A tryptophan on a strand, beside largely nonpolar helix surfaces, marks this site on the ribonuclease VapC from Microcella. The binder is a nanobody. All structures and binding outcomes here are computed and would need confirming by experiment.

Target: MIVVDASVLVALVSGSAEEVGRAAAALEEEPHWVVPEHTMIECVSAMRSMTLRGAMRTGRLADDVQQLVDLHLDVWPTEPLLGRVIALMQNVSAFDAAYLALAEELSAPFVTLDRRLASVPGIRCTVRVPGADDLSPSPRR

Starting nanobody: QVQLQESGGGLVQAGGSLRLSCAASGSLSSFIFVGWYRQAPGKQREFVAISKGDDTHYAGSVKGRFTISRDNAKNTVYLQMNSLEPEDTAVYYCNVAYGRTFYWGQGTQVTVSA

Here is the predicted structure of the unmutated complex.
Amino acid sequence: MIVVDASVLVALVSGSAEEVGRAAAALEEEPHWVVPEHTMIECVSAMRSMTLRGAMRTGRLADDVQQLVDLHLDVWPTEPLLGRVIALMQNVSAFDAAYLALAEELSAPFVTLDRRLASVPGIRCTVRVPGADDLSPSPRR
Amino acid sequence: QVQLQESGGGLVQAGGSLRLSCAASGSLSSFIFVGWYRQAPGKQREFVAISKGDDTHYAGSVKGRFTISRDNAKNTVYLQMNSLEPEDTAVYYCNVAYGRTFYWGQGTQVTVSA
């Protein structure tokens, strides 16, 4: 299983062809994608921001949100994680801390497009950041 | 379960052209994206081209020479390869994303002789 950042999901669903390729390379090895409770709204908020800056047509928003829903993500409660979120918040936002805390709880890798999250002091999970050359995923067979 | 079958590979002289085809068992419009990758002997598989909606992206080494396209009515993805070079010699794989699953074809061999 992997914990997946909203940035990776938005890139997969609403990104450019280049962005979707990077997201796909990060996700292809593991089909079990886990997220904290806030992730769906976080994705929708990011997609709205894309329409406001012209990176995405407003007419695609409902279809892209439906595509996100159809991923059937494994959504985990955030309340049990709040103690660890508070401990991490000194170095990251609470939203980012929720992903890190969930990944620690599950002993699972955290997949994100933000390389800065790989060097957060005191994290107890592996952080995986796809690079530009990660468009060459391994075959599963 | 999506099945993909590549065809159109073969032996061609440098400067020549080939068109690869990938027939899909599912509707192309239901895929998040469709793409082409290649693997040369002893090398890691590398990205070639990807199509998502109306948008496309190419590896720098093939940009301007290769074109990805699709025919939704035939559920077929194409890779038109022009001005082929010996460095393009590889097994070419079709790839699609459907839901949380990434499907790969068996590959088709392209060999470009000097």

Numbering is sequential along each chain, and residues are the binder's unless marked as the target's. Initially, R100 and F102 in the CDR3 loop rest on that tryptophan, target W33. CDR1 covers target L12, V20 and A24, CDR2 gathers around target A17, and the framework meets the target's C-terminal tail.

## Variant 1

Does the K52Q+R100M variant bind less well than the starting design? Yes, it is predicted to bind far less well. Before mutation, K52 in CDR2 hydrogen-bonds to the backbone of target V13, and R100 to that of target P31 and L71. Methionine cannot donate such bonds, a possible cause, but the variant has no reliable modelled placement.

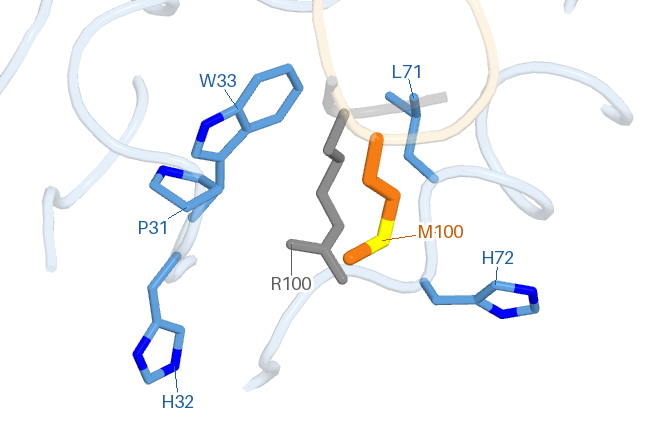
R100M laid onto the earlier pose near target P31, W33 and L71, with the old side chain gray, the new one orange and target residues blue. Throughout, dashed lines are the polar contacts of just the one model drawn; the text goes by what most predictions agree on, which may be fewer bonds.

## Variant 2

Does the nanobody bind better with G53Y+G99K? Yes, predicted binding improves, and both mutations carry forward. In CDR2, where glycine had no steady contact, Y53 lies against target R60 and hydrogen-bonds to target D64. K99 in CDR3 only grazes the target, while F102 trades target E28 and W33 for E29. Neither mutation can be credited alone.

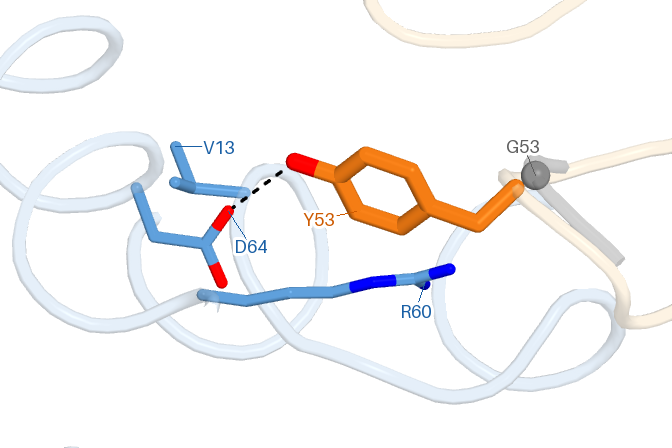
G53Y with target V13, R60 and D64.

## Variant 3

How does K52Y+D54E alter recognition of the target? Predicted recognition worsens sharply, leaving no dependable pose. A rigid ring may fit poorly where K52 reaches target V13 and V20. Glutamate keeps the charge of D54, but its extra length could disturb that residue's salt bridge to target R60.

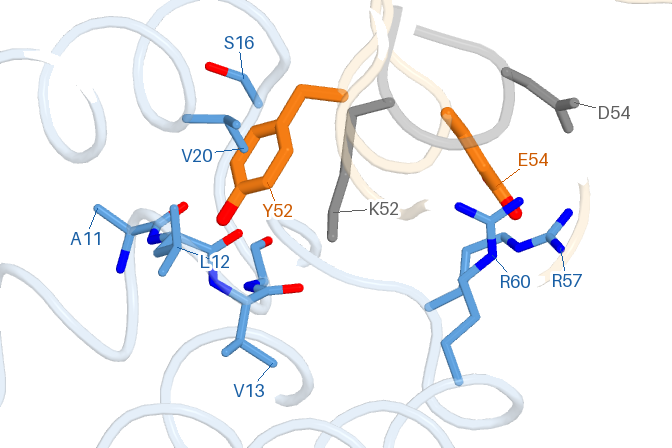
K52Y+D54E laid onto the earlier pose near target V13, V20 and R60.

## Variant 4

True or false: S30N+F33Y+D54S+R100G strengthens binding? False; expected binding is much weaker, and the placement is uncertain. Glycine removes the arginine side chain lying on target W33 and L71, and S54 lacks the charge that pairs with target R60. Either loss could matter, as could the CDR1 mutations.

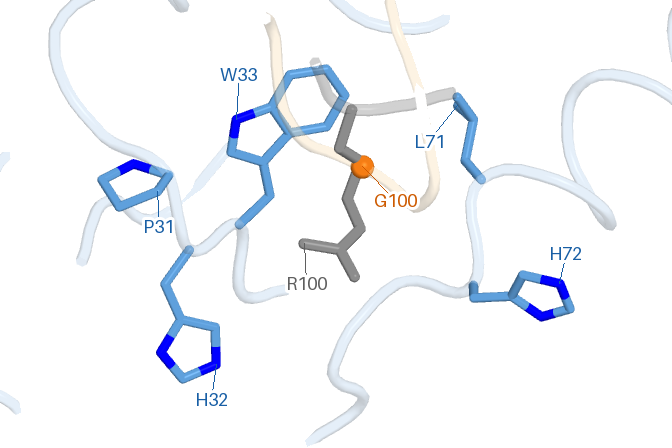
R100G with target P31, W33 and L71.

## Variant 5

Is K52H+A97M positive, negative or null for affinity? Positive, by prediction, and this becomes the running best. H52 keeps the backbone hydrogen bond to target V13 and adds contact with target A17. In CDR3, M97 reaches target L12 and W33, plausibly covering nonpolar surface too distant for alanine, although F102 leaves target L27.

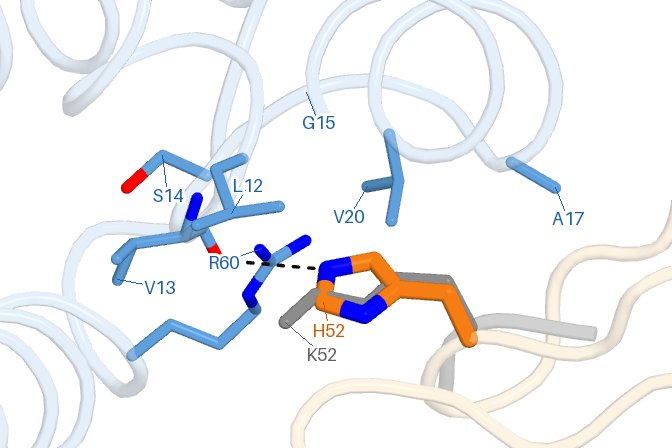
K52H with target V13, A17 and V20.

## Variant 6

Were the binder to carry F33W+I50H+Y53S+H57I, how would it fare? Far worse than the running best, the prediction suggests, with no convincing pose. Tryptophan may crowd the spot where F33 meets target V20 and A24. In CDR2, H50 brings polarity beside target A17, and the rings lying on target R60 and E18 disappear.

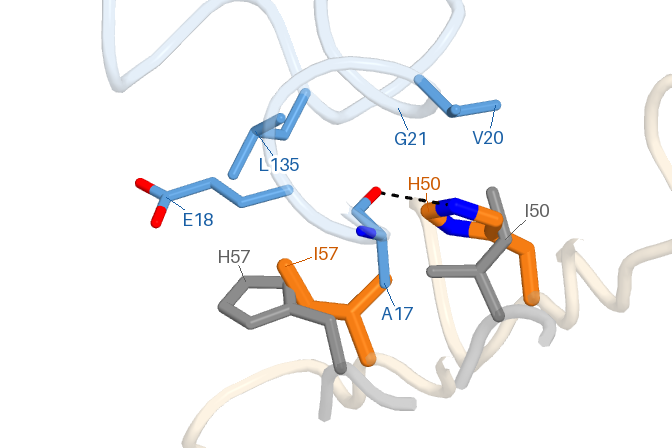
H57I+I50H with target A17, E18 and L135.

## Variant 7

Does the F33Y+H57G+M97L+Y98L variant bind less well than the running best? Yes, computed binding is much poorer. Y33 retains the phenylalanine's contacts, but G57 only brushes target A17 and E18, and L97 keeps target L12 while losing target W33. Position 98 has no steady contact either way. Thinner packing is a plausible explanation.

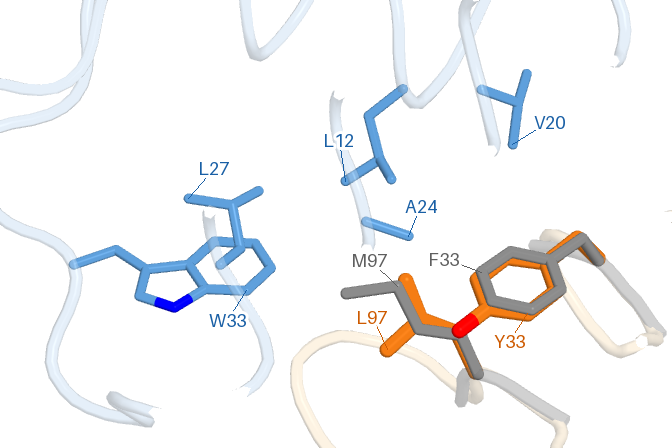
F33Y+M97L with target L12, V20, A24 and W33.

## Variant 8

Does the nanobody bind better with I32L+H52M+M97F+F102K? No, it is predicted to bind far worse and cannot be placed reliably. M52 cannot reproduce the histidine's hydrogen bond, and K102 replaces a ring on target A24 and E29 with a flexible, charged chain. L32 and F97 stay hydrophobic but may fit target L12 less well.

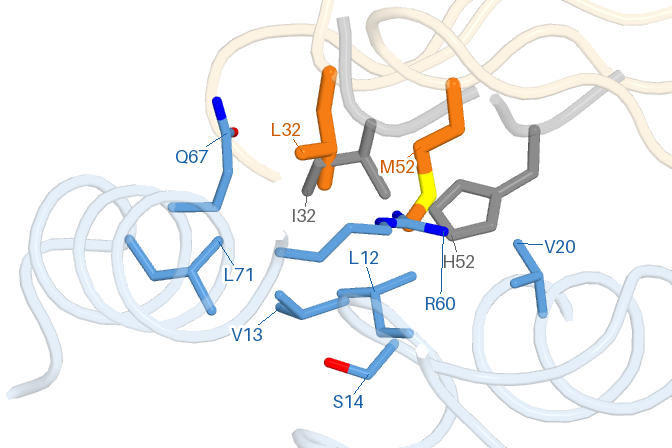
H52M+I32L with target L12, V13 and V20.

## Variant 9

How does I50A+D55Y+H57T+R100L alter recognition? Modelled recognition deteriorates greatly, with no trustworthy pose. In the running best, I50, D55 and H57 all touch target A17, and D55 hydrogen-bonds to its backbone. Remodelling this cluster while removing the hydrogen bonding of R100 may weaken both CDR2 and CDR3.

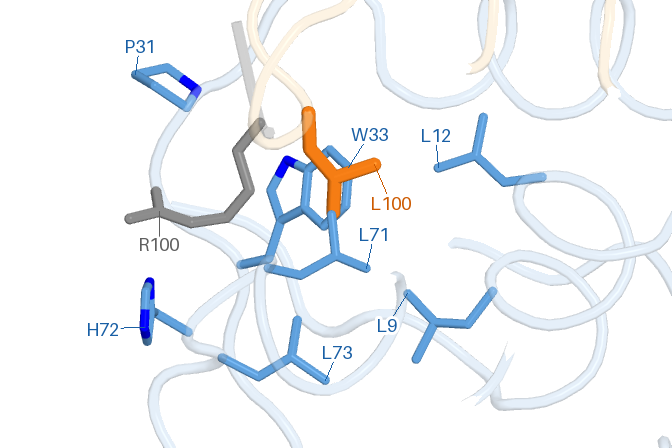
R100L laid onto the earlier pose near target P31, W33 and L71.

## Variant 10

True or false: I32F+H57N+K99H+R100S strengthens binding? False; predicted binding falls steeply, and the pose is unresolved. Serine is probably too short to replace R100 against target P31, W33 and L71. The mutations also add bulk beside target L12 and remove the ring on target A17 and E18.

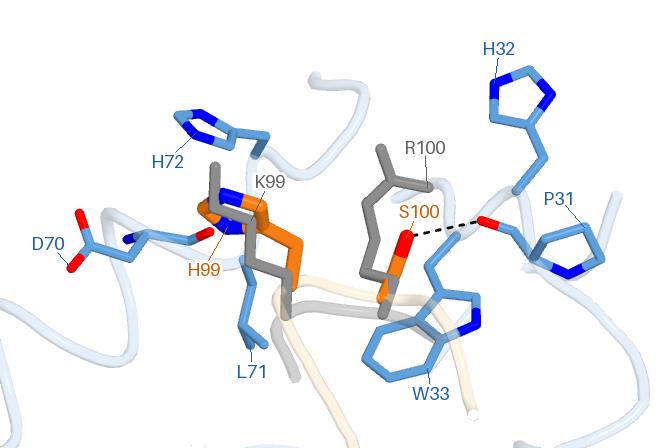
R100S+K99H with target P31, W33, D70 and L71.

## Variant 11

Is V34T+H52A+H57F+T101I positive, negative or null for affinity? It is computed to be positive, and all four mutations carry forward. F57 keeps target A17 and E18 and also reaches target L135, a suitable partner for a nonpolar ring. A52 still touches target A17 and V20, I101 skims target P31, and T34 has no steady contact. Hydrogen bonds from position 52 to target V13 and from Y53 to target D64 vanish, so better packing may outweigh them.

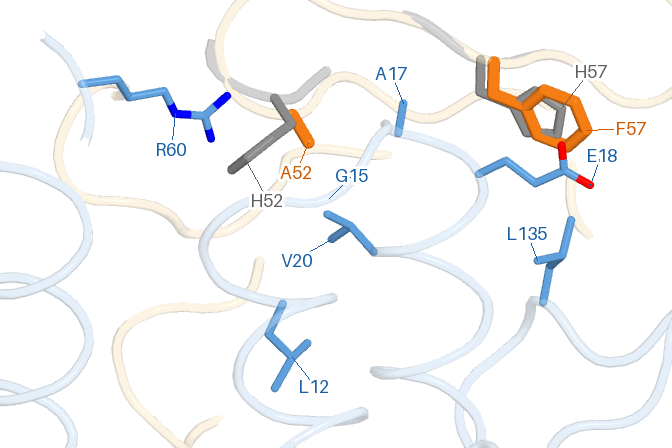
H52A+H57F with target A17, E18, V20 and L135.

## Variant 12

Were the binder to carry Y53W+F57D+K99H+R100L, how would it fare? It is expected to fall far below the running best. L100 still lies on target W33 and L71 but loses the arginine's hydrogen bonds to the target backbone. D57 gives up target L135 and puts an acid beside target E18, while M97 loses target L12. These changes seem likelier causes than W53, which stays on target R60.

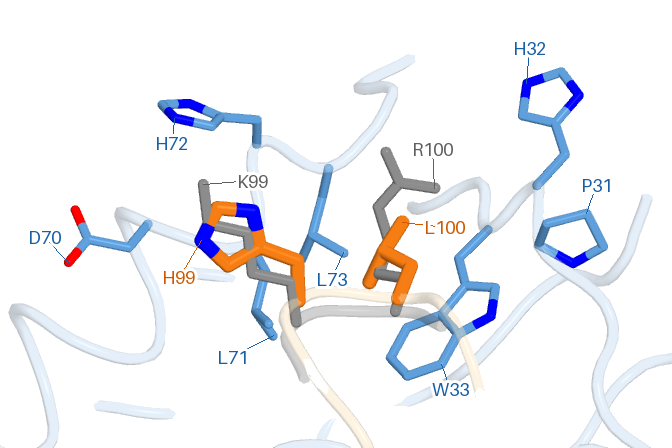
R100L+K99H with target P31, W33, D70 and L71.

## Variant 13

How does F33P+Y53G alter recognition? Predicted recognition becomes much worse, and the binder shifts. P33 keeps target V20 but loses target A24, and G53 no longer meets target R60. Framework hydrogen bonds from Y37 to target L135 and from W104 to target E29 also go. Proline covers less surface than phenylalanine and may distort CDR1.

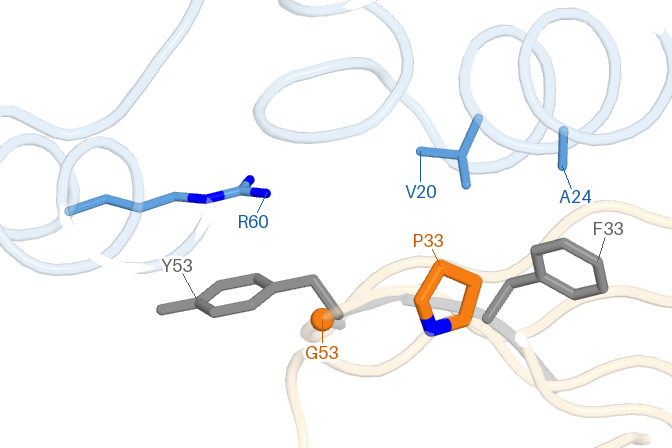
F33P+Y53G with target V20, A24 and R60.

## Variant 14

True or false: F33S+F102D strengthens binding? False; modelled binding is far weaker. The aromatic rings covering target A24 are gone, and S33 scarcely reaches target V20. D102 sits against the similarly charged target E29, probably adding repulsion to the lost packing.

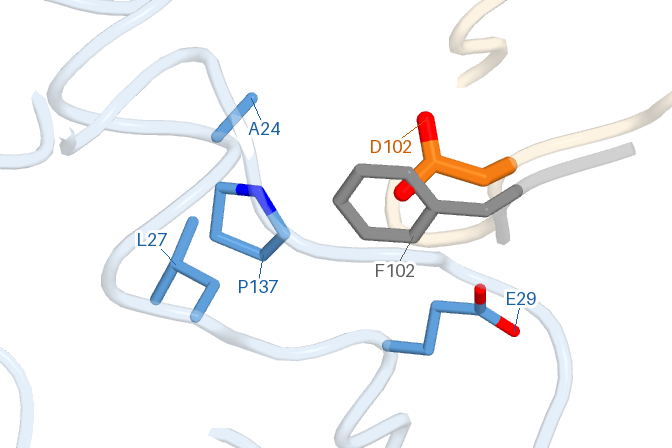
F102D with target A24, L27 and E29.

## Variant 15

Is A52W+K99I+R100Y+I101V positive, negative or null for affinity? Strongly negative, by prediction, with no credible placement. Tryptophan may be too large for the space beside target A17 and V20, and tyrosine is unlikely to match the way R100 bonds to the target backbone.

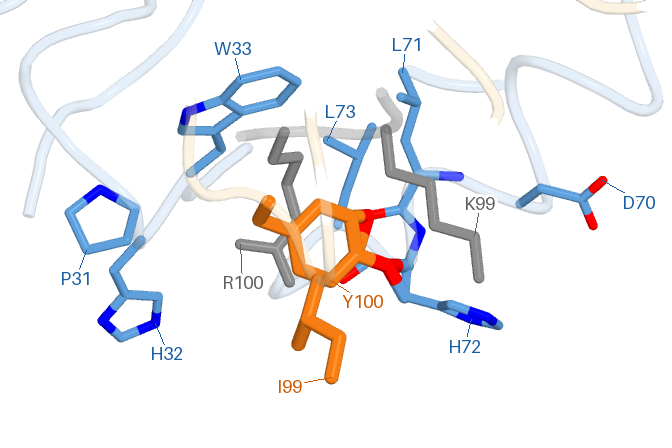
R100Y+K99I with target P31, W33 and L71.

## Variant 16

Were the binder to carry Y53G+I101T, how would it fare? It is predicted to be about on par with the running best, which is kept. The contact of Y53 with target R60 and the light touch of I101 on target P31 disappear at little apparent cost. This points to F33P as the main problem in variant 13.

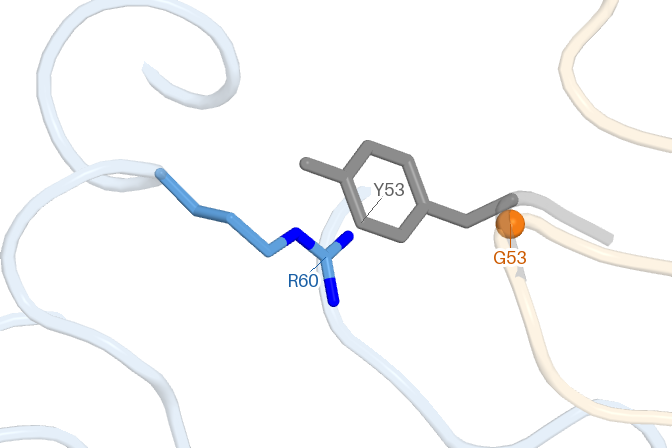
Y53G with target R60.

## The resulting design

Which design comes out best? Variant 11, predicted to bind far better than the start, with a confidently modelled interface. Relative to the start it carries V34T+K52A+G53Y+H57F+A97M+G99K+T101I.

Final nanobody: QVQLQESGGGLVQAGGSLRLSCAASGSLSSFIFTGWYRQAPGKQREFVAISAYDDTFYAGSVKGRFTISRDNAKNTVYLQMNSLEPEDTAVYYCNVMYKRIFYWGQGTQVTVSA

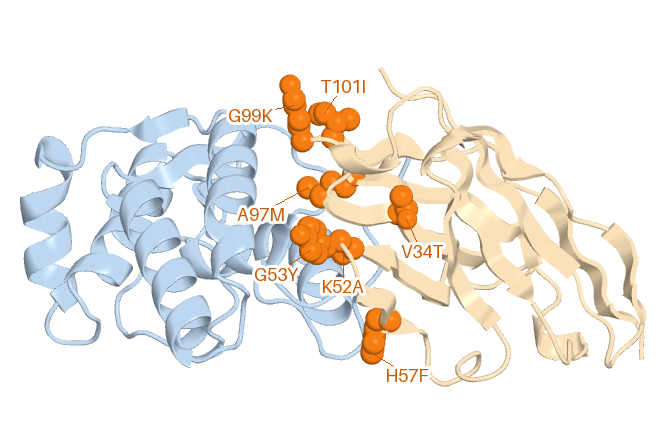
The final complex, with the target pale blue, the binder pale orange and side chains that differ from the start as orange spheres.

What does this target want from a binder? The predictions favor close nonpolar packing: I32 on target L12, M97 spanning target L12 and W33, F33 on target V20 and A24, F102 on target A24 and E29, and F57 linking target A17 to target L135. They also favor keeping I50 and D55 beside target A17, and the framework aromatics Y37, F47 and W104 along the target's tail.

Arginine appears to suit position 100 because it combines packing with hydrogen bonds to the target backbone. Every variant replacing it fares far worse, though always alongside other mutations. Position 52 accommodates alanine, histidine or lysine, and the ring at 53 seems dispensable in the final design.

With the caution that no mutation is tested alone, the predictions argue against tyrosine or tryptophan at 52, proline or serine at 33, and acidic side chains at 57 or 102, where the target presents its own glutamates.